Designing a nanobody against a VRR-NUC domain protein

This site asks a binder to handle several kinds of chemistry at once: the exposed backbone of a strand edge, nonpolar patches on neighbouring helices, and charged side chains that are costly to bury without a partner. It belongs to a VRR-NUC domain-containing protein from Gammaproteobacteria. All structures and outcomes described here are computed, and none has been measured.

Target sequence: MHCVATEHAEQVALMRWAAAAVKRHPDLALLFAIPNGGQRHKLVAAKLRAEGVRPGVPDLFLPAPRGPHHGLFVEMKRTVGGAVSSVQKVWHRELAARGYHVVVCRGWEQAQAAILEYLCMTGVA

Starting nanobody: EVQLQASGGGLVQAGGSLRLSCAASGRTFGDYVMAWFRQAPGKEREFVTAISSLGFWKSYTDSVKGRFTISRDNAKNTVYLEMNSLKPEDTAVYYCATDTRRYLADVDEEDFYQYWGQGTQVTVSS

Here is the predicted structure of the unmutated complex.
């Protein structure tokens, strides 16, 4: 019986896949993680907030346009559990309204699938 | 406007299998998120599964993972739900739903979906 991997472990697995897949999909070199404050100490949290880190922002950004979208935001979650907070939902809706594709992904394999689909999107028939 | 027709329900013994279909008409099918919801007697309608417009991204509620598989055939404007290892608690009316929004963040919420089919009854006997 296996424990459910952490969100961190799922994100690490995804990034390993992305690094290995750059030859096939060069724009994956642009995929990066957005800081969202992993430390619990209040002095560190205050510093990160002062530097512009925002709670609820999605975990990953791919700034490569595809189809009608300016880029892709990915919200990573564990495969079981891990609710999407009200603050996260606001970010998702605001970003989607501004032309970004936004996907909530439970586990790295779902995120891989979403990214591959995104890379196949076109704005021309 | 989109019209959805769900079919394939029926009576089956526990452990058995069924395949549901949801045929869409009225618009180009390949542009839409498709989902299945279900409602058991006396309960609120609940999310079962969703599939992205090209079929790469799929999401399942925990109670059906490993037993149910969603797929789509965009040439036929149809989404399928393969249900295996059925249990009595899977007994419900199953509804297909779709929406024109292309993001995949709120797919488990009923108010995300603009268009709904009439539903098909699945009954699993013990």
């Amino acid at each position: 019986m296996h424990c459910v991997a952490t969100e961190h472990a799922e994100q690490v697995a995804l990034m390993r896949w992305a690094a290995a897949a750059v030859k096939r999909h060069p724009d994956l070199a642009l995929l990066f993680a957005i800081p969202n404050g992993g430390q619990r100490h209040k002095l560190v949290a205050a510093k990160l907030r002062a530097e512009g880190v925002r709670p609820g922002v999605p975990d990953l950004f791919l700034p490569a346009p595809r189809g009608p979208h300016h880029g892709l935001f990915v919200e990573m979650k564990r495969t079981v559990g891990g609710a999407v907070s009200s603050v996260q939902k606001v970010w998702h809706r605001e970003l989607a309204a501004r032309g970004y594709h936004v996907v909530v992904c439970r586990g790295w394999e779902q995120a891989q699938a979403a990214i591959l689909e995104y890379l196949c999107m076109t704005g021309v028939a | 406007e989109v019209q959805l027709q769900a079919s394939g329900g029926g009576l089956v013994q526990a452990g058995g299998s069924l395949r549901l279909s949801c045929a869409a008409s009225g618009r180009t099918f390949g542009d839409y998120v498709m989902a299945w919801f279900r409602q058991a007697p006396g309960k609120e309608r609940e999310f079962v599964t969703a599939i992205s417009s090209l079929g790469f991204w799929k999401s399942y509620t925990d109670s059906v993972k490993g037993r149910f598989t969603i797929s789509r055939d965009n040439a036929k404007n149809t989404v399928y739900l393969e249900m295996n290892s059925l249990k009595p608690e899977d007994t419900a009316v199953y509804y297909c739903a779709t929406d024109t929004r292309r993001y995949l963040a709120d797919v488990d919420e009923e108010d995300f979906y603009q268009y709904w089919g009439q539903g098909t009854q699945v009954t699993v006997s013990s």

Numbering is sequential along each chain, with no antibody scheme applied. In the starting model, the binder's CDR2 lies against the target helix that carries Q110 and E117. Its CDR3 pairs with the target strand at V102 and V104 and forms salt bridges to target K89 and R93. Every swap is in the binder and is made on the best design so far.

1. D99->P changes a CDR3 residue that has no lasting contact with the target. Computed binding goes up, and the swap is kept. Proline makes no lasting contact either, while binder W57 loses its packing with target V103, and binder K65 and R102 lose hydrogen bonds to target T79 and H101. The contacts do not explain the gain, though proline may restrain the loop in a useful shape.

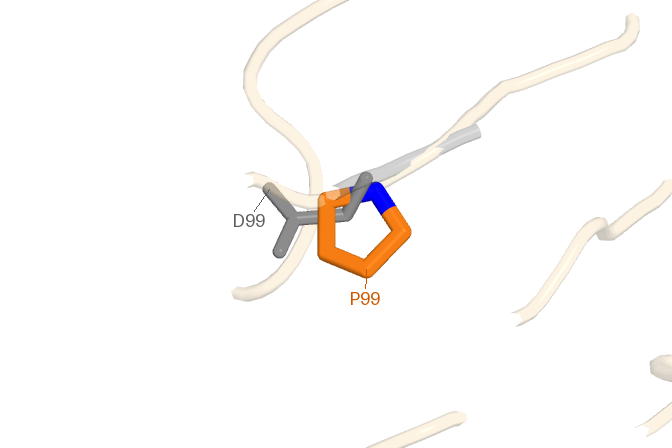
D99->P, with the old side chain gray and the new one orange; target residues, blue in the close-ups, are too distant to appear here. Throughout, dashed lines are the polar contacts of just the one model drawn; the text counts only contacts that most of the models share.

2. S52->G/F56->T alters CDR2, where S52 hydrogen-bonds to target E117. The F56 ring rests on target A113, L116, E117 and C120, and its backbone also bonds to E117. The variant is a far poorer predicted binder and cannot be placed reliably on the target. Losing the hydroxyl, the ring or both could be responsible.

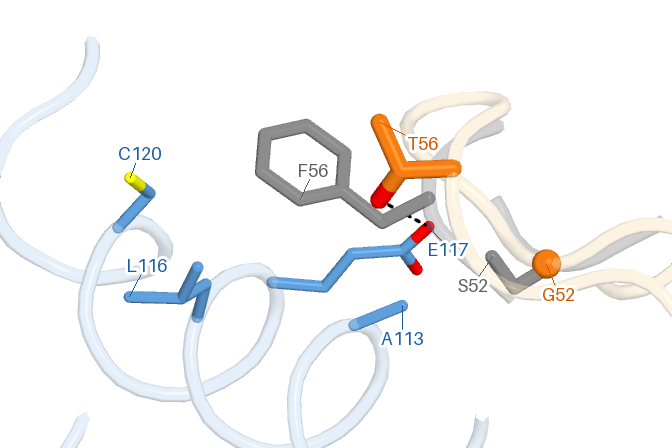
S52->G/F56->T beside target A113, L116, E117 and C120.

3. F56->N/D106->F replaces the same helix-facing ring and the CDR3 aspartate that forms a salt bridge with target R93. Computed binding drops sharply, leaving no trustworthy model of the complex. A small amide probably covers the nonpolar patch badly, and phenylalanine cannot balance a charge, but the two effects are not separated.

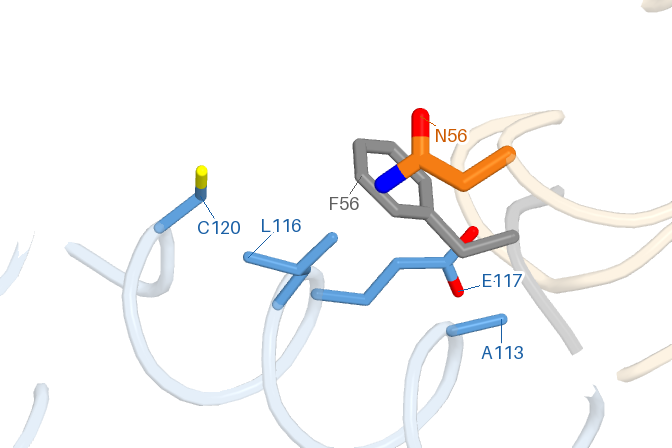
F56->N beside target A113, L116, E117 and C120.

4. W57->M/Y103->N exchanges two aromatics. W57 lies against target Q110 and A114 and hydrogen-bonds to the backbone of target V104, while Y103 touches target A96 and V102. The result is a much poorer predicted binder, with an uncertain position on the target. Removing broad packing surfaces from both loops at once is a plausible cause.

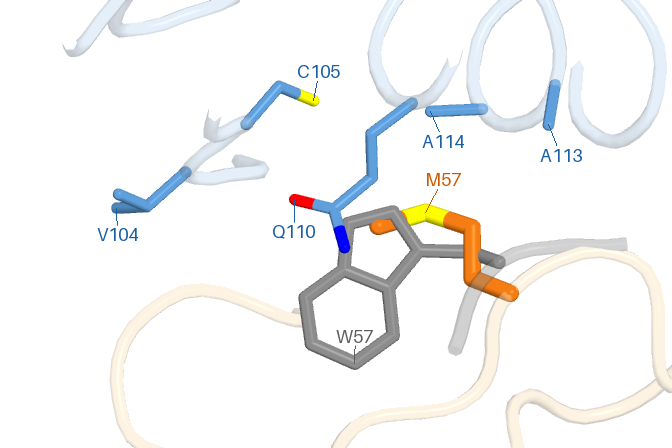
W57->M among target V104, C105, Q110, A113 and A114.

5. L104->V/D106->A acts on CDR3. L104 pairs its backbone with target V102 and V104 and leans on V103, while D106 bridges to target R93. Computed binding goes down. The new valine keeps the leucine's contacts, but the salt bridge is gone and binder A105 leaves target H92. This points toward the lost charge, although the shorter side chain at 104 may contribute.

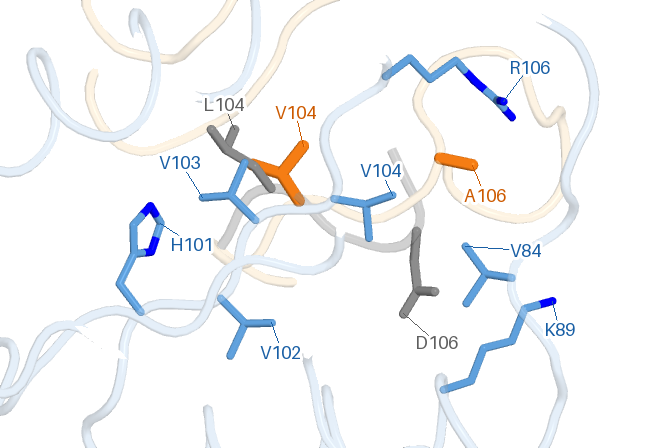
L104->V/D106->A near target K89 and the strand from H101 to V104.

6. A105->V enlarges a residue that sits against target H92. This variant is a poorer predicted binder. Valine keeps that contact and also reaches target V102 and V104, so more contact does not mean a better fit. Its branched side chain may crowd the neighbouring strand pairing.

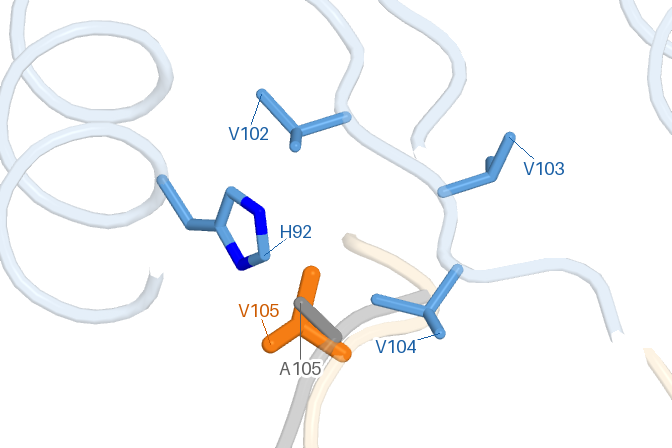
A105->V with target H92, V102, V103 and V104.

7. L54->P/F56->D changes two residues that both touch target E117 and bond to it through their backbones, with F56 also covering the adjacent helix surface. Computed binding falls steeply, and no dependable pose emerges. Proline has no backbone NH to donate and aspartate would put negative charge beside E117, so either could disrupt this loop's hold.

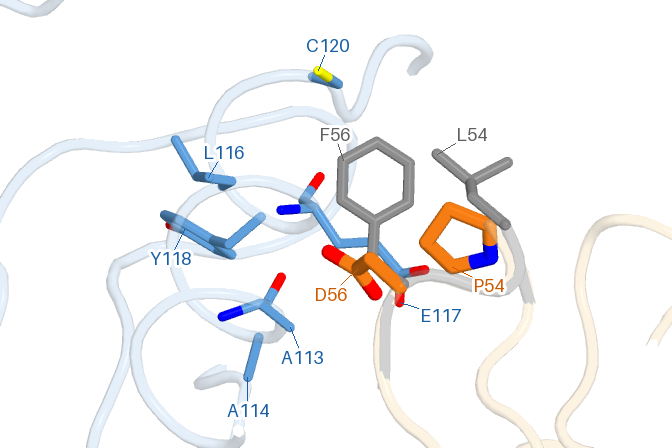
L54->P/F56->D laid onto the earlier design's pose, near target A113, L116, E117 and C120.

8. F56->Y/L104->F adds a hydroxyl to the ring facing target L116 and C120, and replaces the leucine lying on target V103. Although both swaps look conservative, the variant is a far poorer predicted binder. Its placement is too uncertain for contacts to explain why. The hydroxyl may suit the nonpolar patch badly, or the new ring at 104 may fit awkwardly.

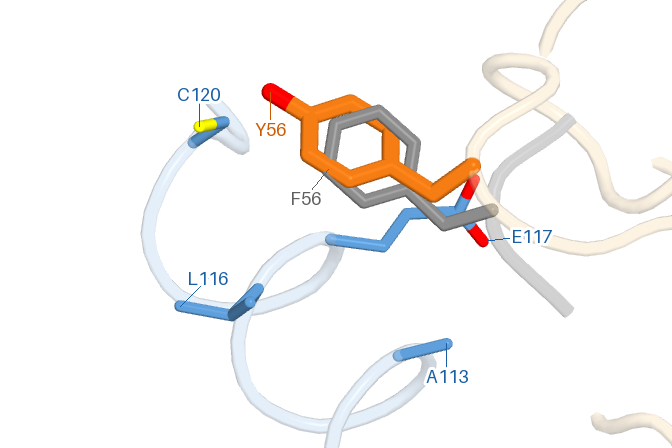
F56->Y beside target A113, L116, E117 and C120.

9. S59->K lengthens a CDR2 residue that only grazes target Q110. Computed binding goes down by a large margin, with no reliable complex to inspect. Lysine may be too bulky here or be repelled by nearby target R106. A position with little direct contact can still be sensitive.

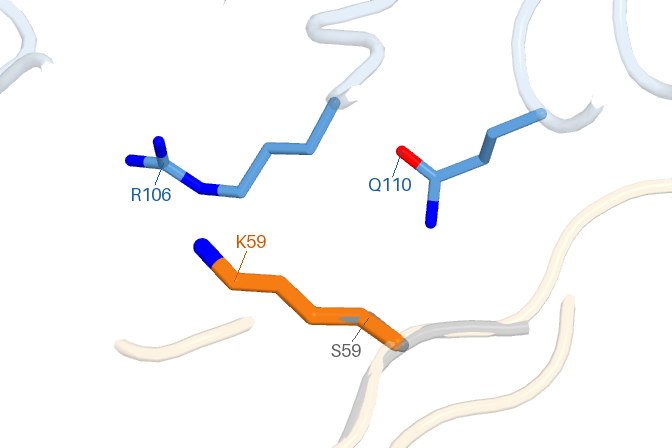
S59->K laid onto the earlier design's pose, with target R106 and Q110.

10. L104->Y puts an aromatic at the position that pairs with target V102 and V104 and rests on V103. It gives a poorer predicted binder. Tyrosine keeps those contacts, reaches target H101 and hydrogen-bonds to target E117. However, binder W57 loses its bond to target V104, A105 leaves target H92, and D106 loses its salt bridge to target R93. Accommodating the ring seems to cost more than it brings in this background.

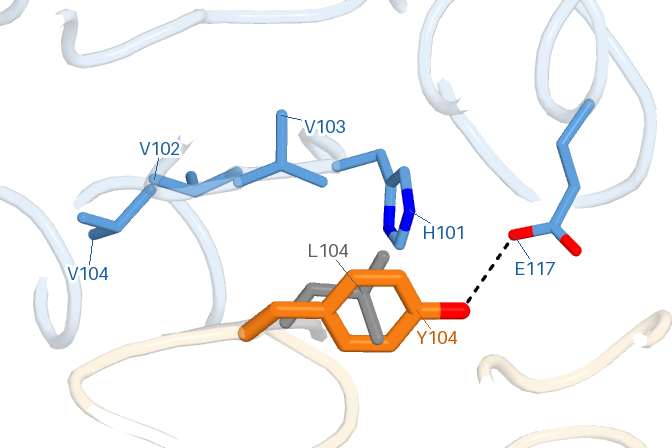
L104->Y with target H101 to V104 and E117.

11. S52->D/G55->L changes two hydrogen-bond partners of target E117, the glycine acting through its backbone. Computed binding is far lower, and the variant finds no convincing position. Aspartate would probably repel E117, while leucine may not fit the space or backbone shape that glycine allows.

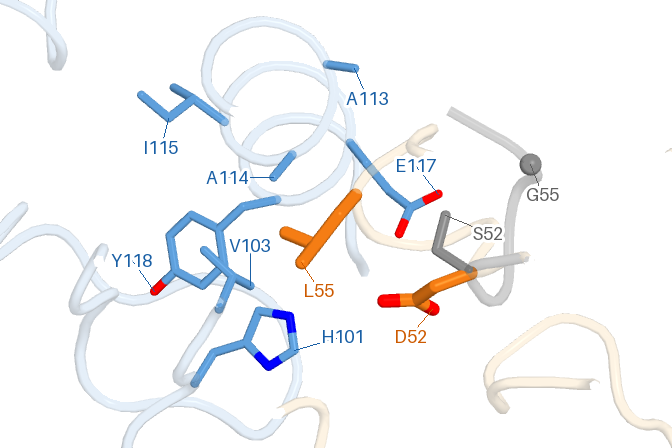
S52->D/G55->L laid onto the earlier design's pose, near target V103, A114, E117 and Y118.

12. R102->N/L104->Y replaces an arginine that only brushes target P68 and H101, along with the strand-pairing leucine on target V103. This is a better predicted binder, and both swaps are carried forward. N102 lightly touches target H69 and H101. Y104 keeps the strand pairing, lies against target H101, V103 and E117, and hydrogen-bonds to E117, now without the losses seen in variant 10. The two variants differ only at 102, so the smaller, neutral residue probably helps the loop accommodate tyrosine. Whether it would help without Y104 is untested.

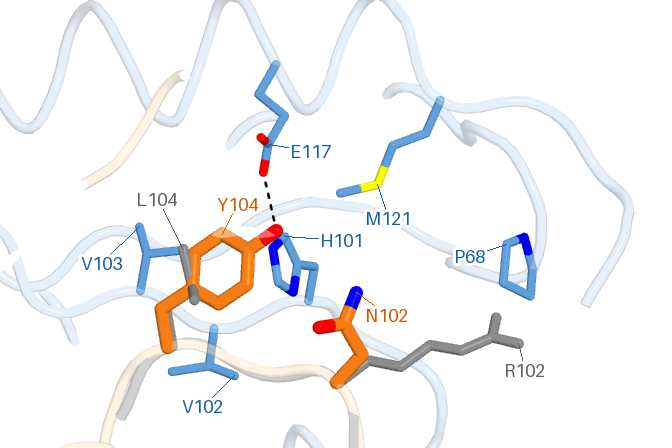
R102->N/L104->Y near target P68, H101, V103, E117 and M121.

13. W57->M/Y103->N repeats an earlier pair in the new background. Here W57 still bonds to target V104 and touches Q110 and A114, and Y103 rests on target A96. Computed binding goes down. Methionine retains only A114, while N103 touches target H101 and bonds to the backbone of target V102. Binder R101 and A105 gain contacts with target A96 and V102, but binder K58 loses its bond to target Q110, and Y104 loses its H101 packing and E117 bond. The rearranged contacts apparently cannot make up for the two rings.

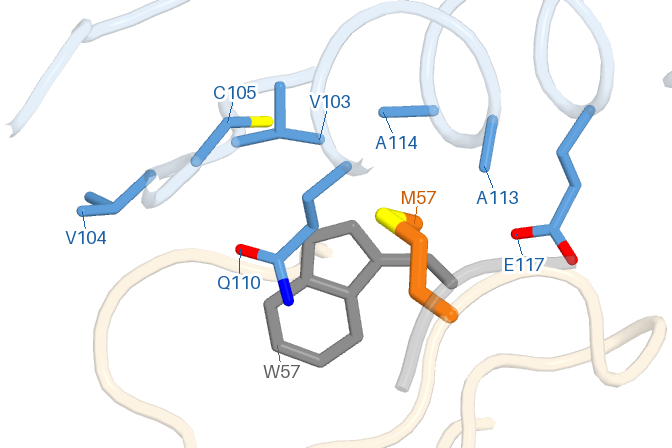
W57->M among target V103, V104, Q110, A114 and E117.

14. F56->W/K58->R alters CDR2, where F56 now touches target A113, L116 and E117, and the K58 backbone bonds to target Q110. Computed binding rises, making this the best design so far. Tryptophan keeps the phenylalanine's contacts and extends to target C120, while arginine preserves the backbone bond. Fuller coverage of the helix is a likely reason, but neither swap is tested alone.

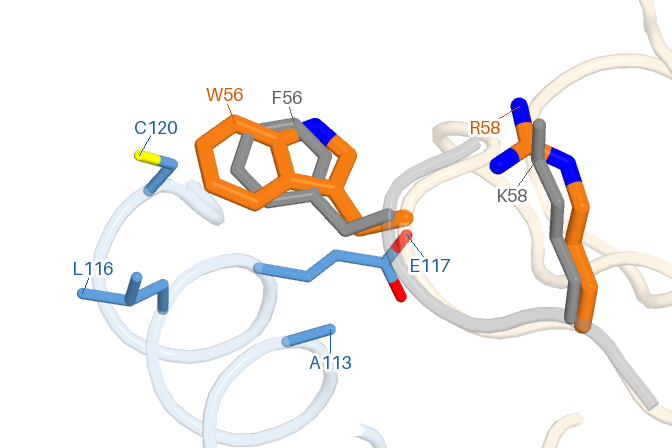
F56->W/K58->R beside target A113, L116, E117 and C120.

15. W56->F/N102->R restores two starting residues, replacing the tryptophan that spans target A113 to C120 and the asparagine near target H69 and H101. The variant is a much poorer predicted binder, with no credible pose. It recreates the R102 and Y104 combination of variant 10 while shrinking the ring at 56, and both may contribute.

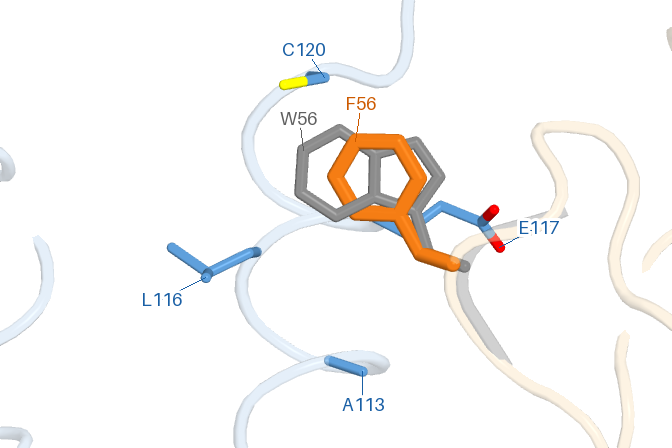
W56->F beside target A113, L116, E117 and C120.

The best design overall is variant 14, which carries F56->W/K58->R/D99->P/R102->N/L104->Y. It is a far better predicted binder than the start, and its modelled interface is moderately confident.

Final sequence: EVQLQASGGGLVQAGGSLRLSCAASGRTFGDYVMAWFRQAPGKEREFVTAISSLGWWRSYTDSVKGRFTISRDNAKNTVYLEMNSLKPEDTAVYYCATPTRNYYADVDEEDFYQYWGQGTQVTVSS

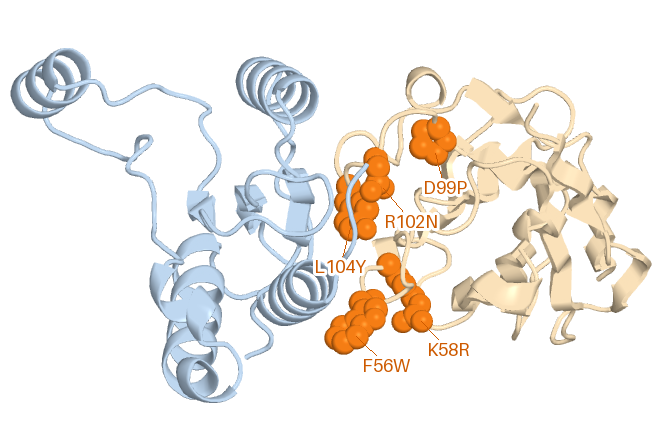
The whole final complex, with the target pale blue, the binder pale orange and side chains that differ from the start as orange spheres.

On the CDR2 side, the predictions favor surrounding target E117 with hydrogen bonds from S52 and the backbone of residues 54 to 56. They also favor large aromatics against that helix: W56, accompanied by R58, and W57, which also bonds to the target strand. In CDR3 they favor P99, backbone pairing at 104, and tyrosine there when 102 is asparagine. Y103 covers target A96, a small A105 fits against target H92, and acidic D106 and E109 meet the target's K89 and R93 patch.

The predictions argue against lysine at 59, valine at 105, and Y104 together with R102. Variants that put a small polar residue at 56, disturb the loop around E117, remove the rings at 57 and 103, or give up the charge at 106 also fare poorly, though that evidence comes from paired swaps.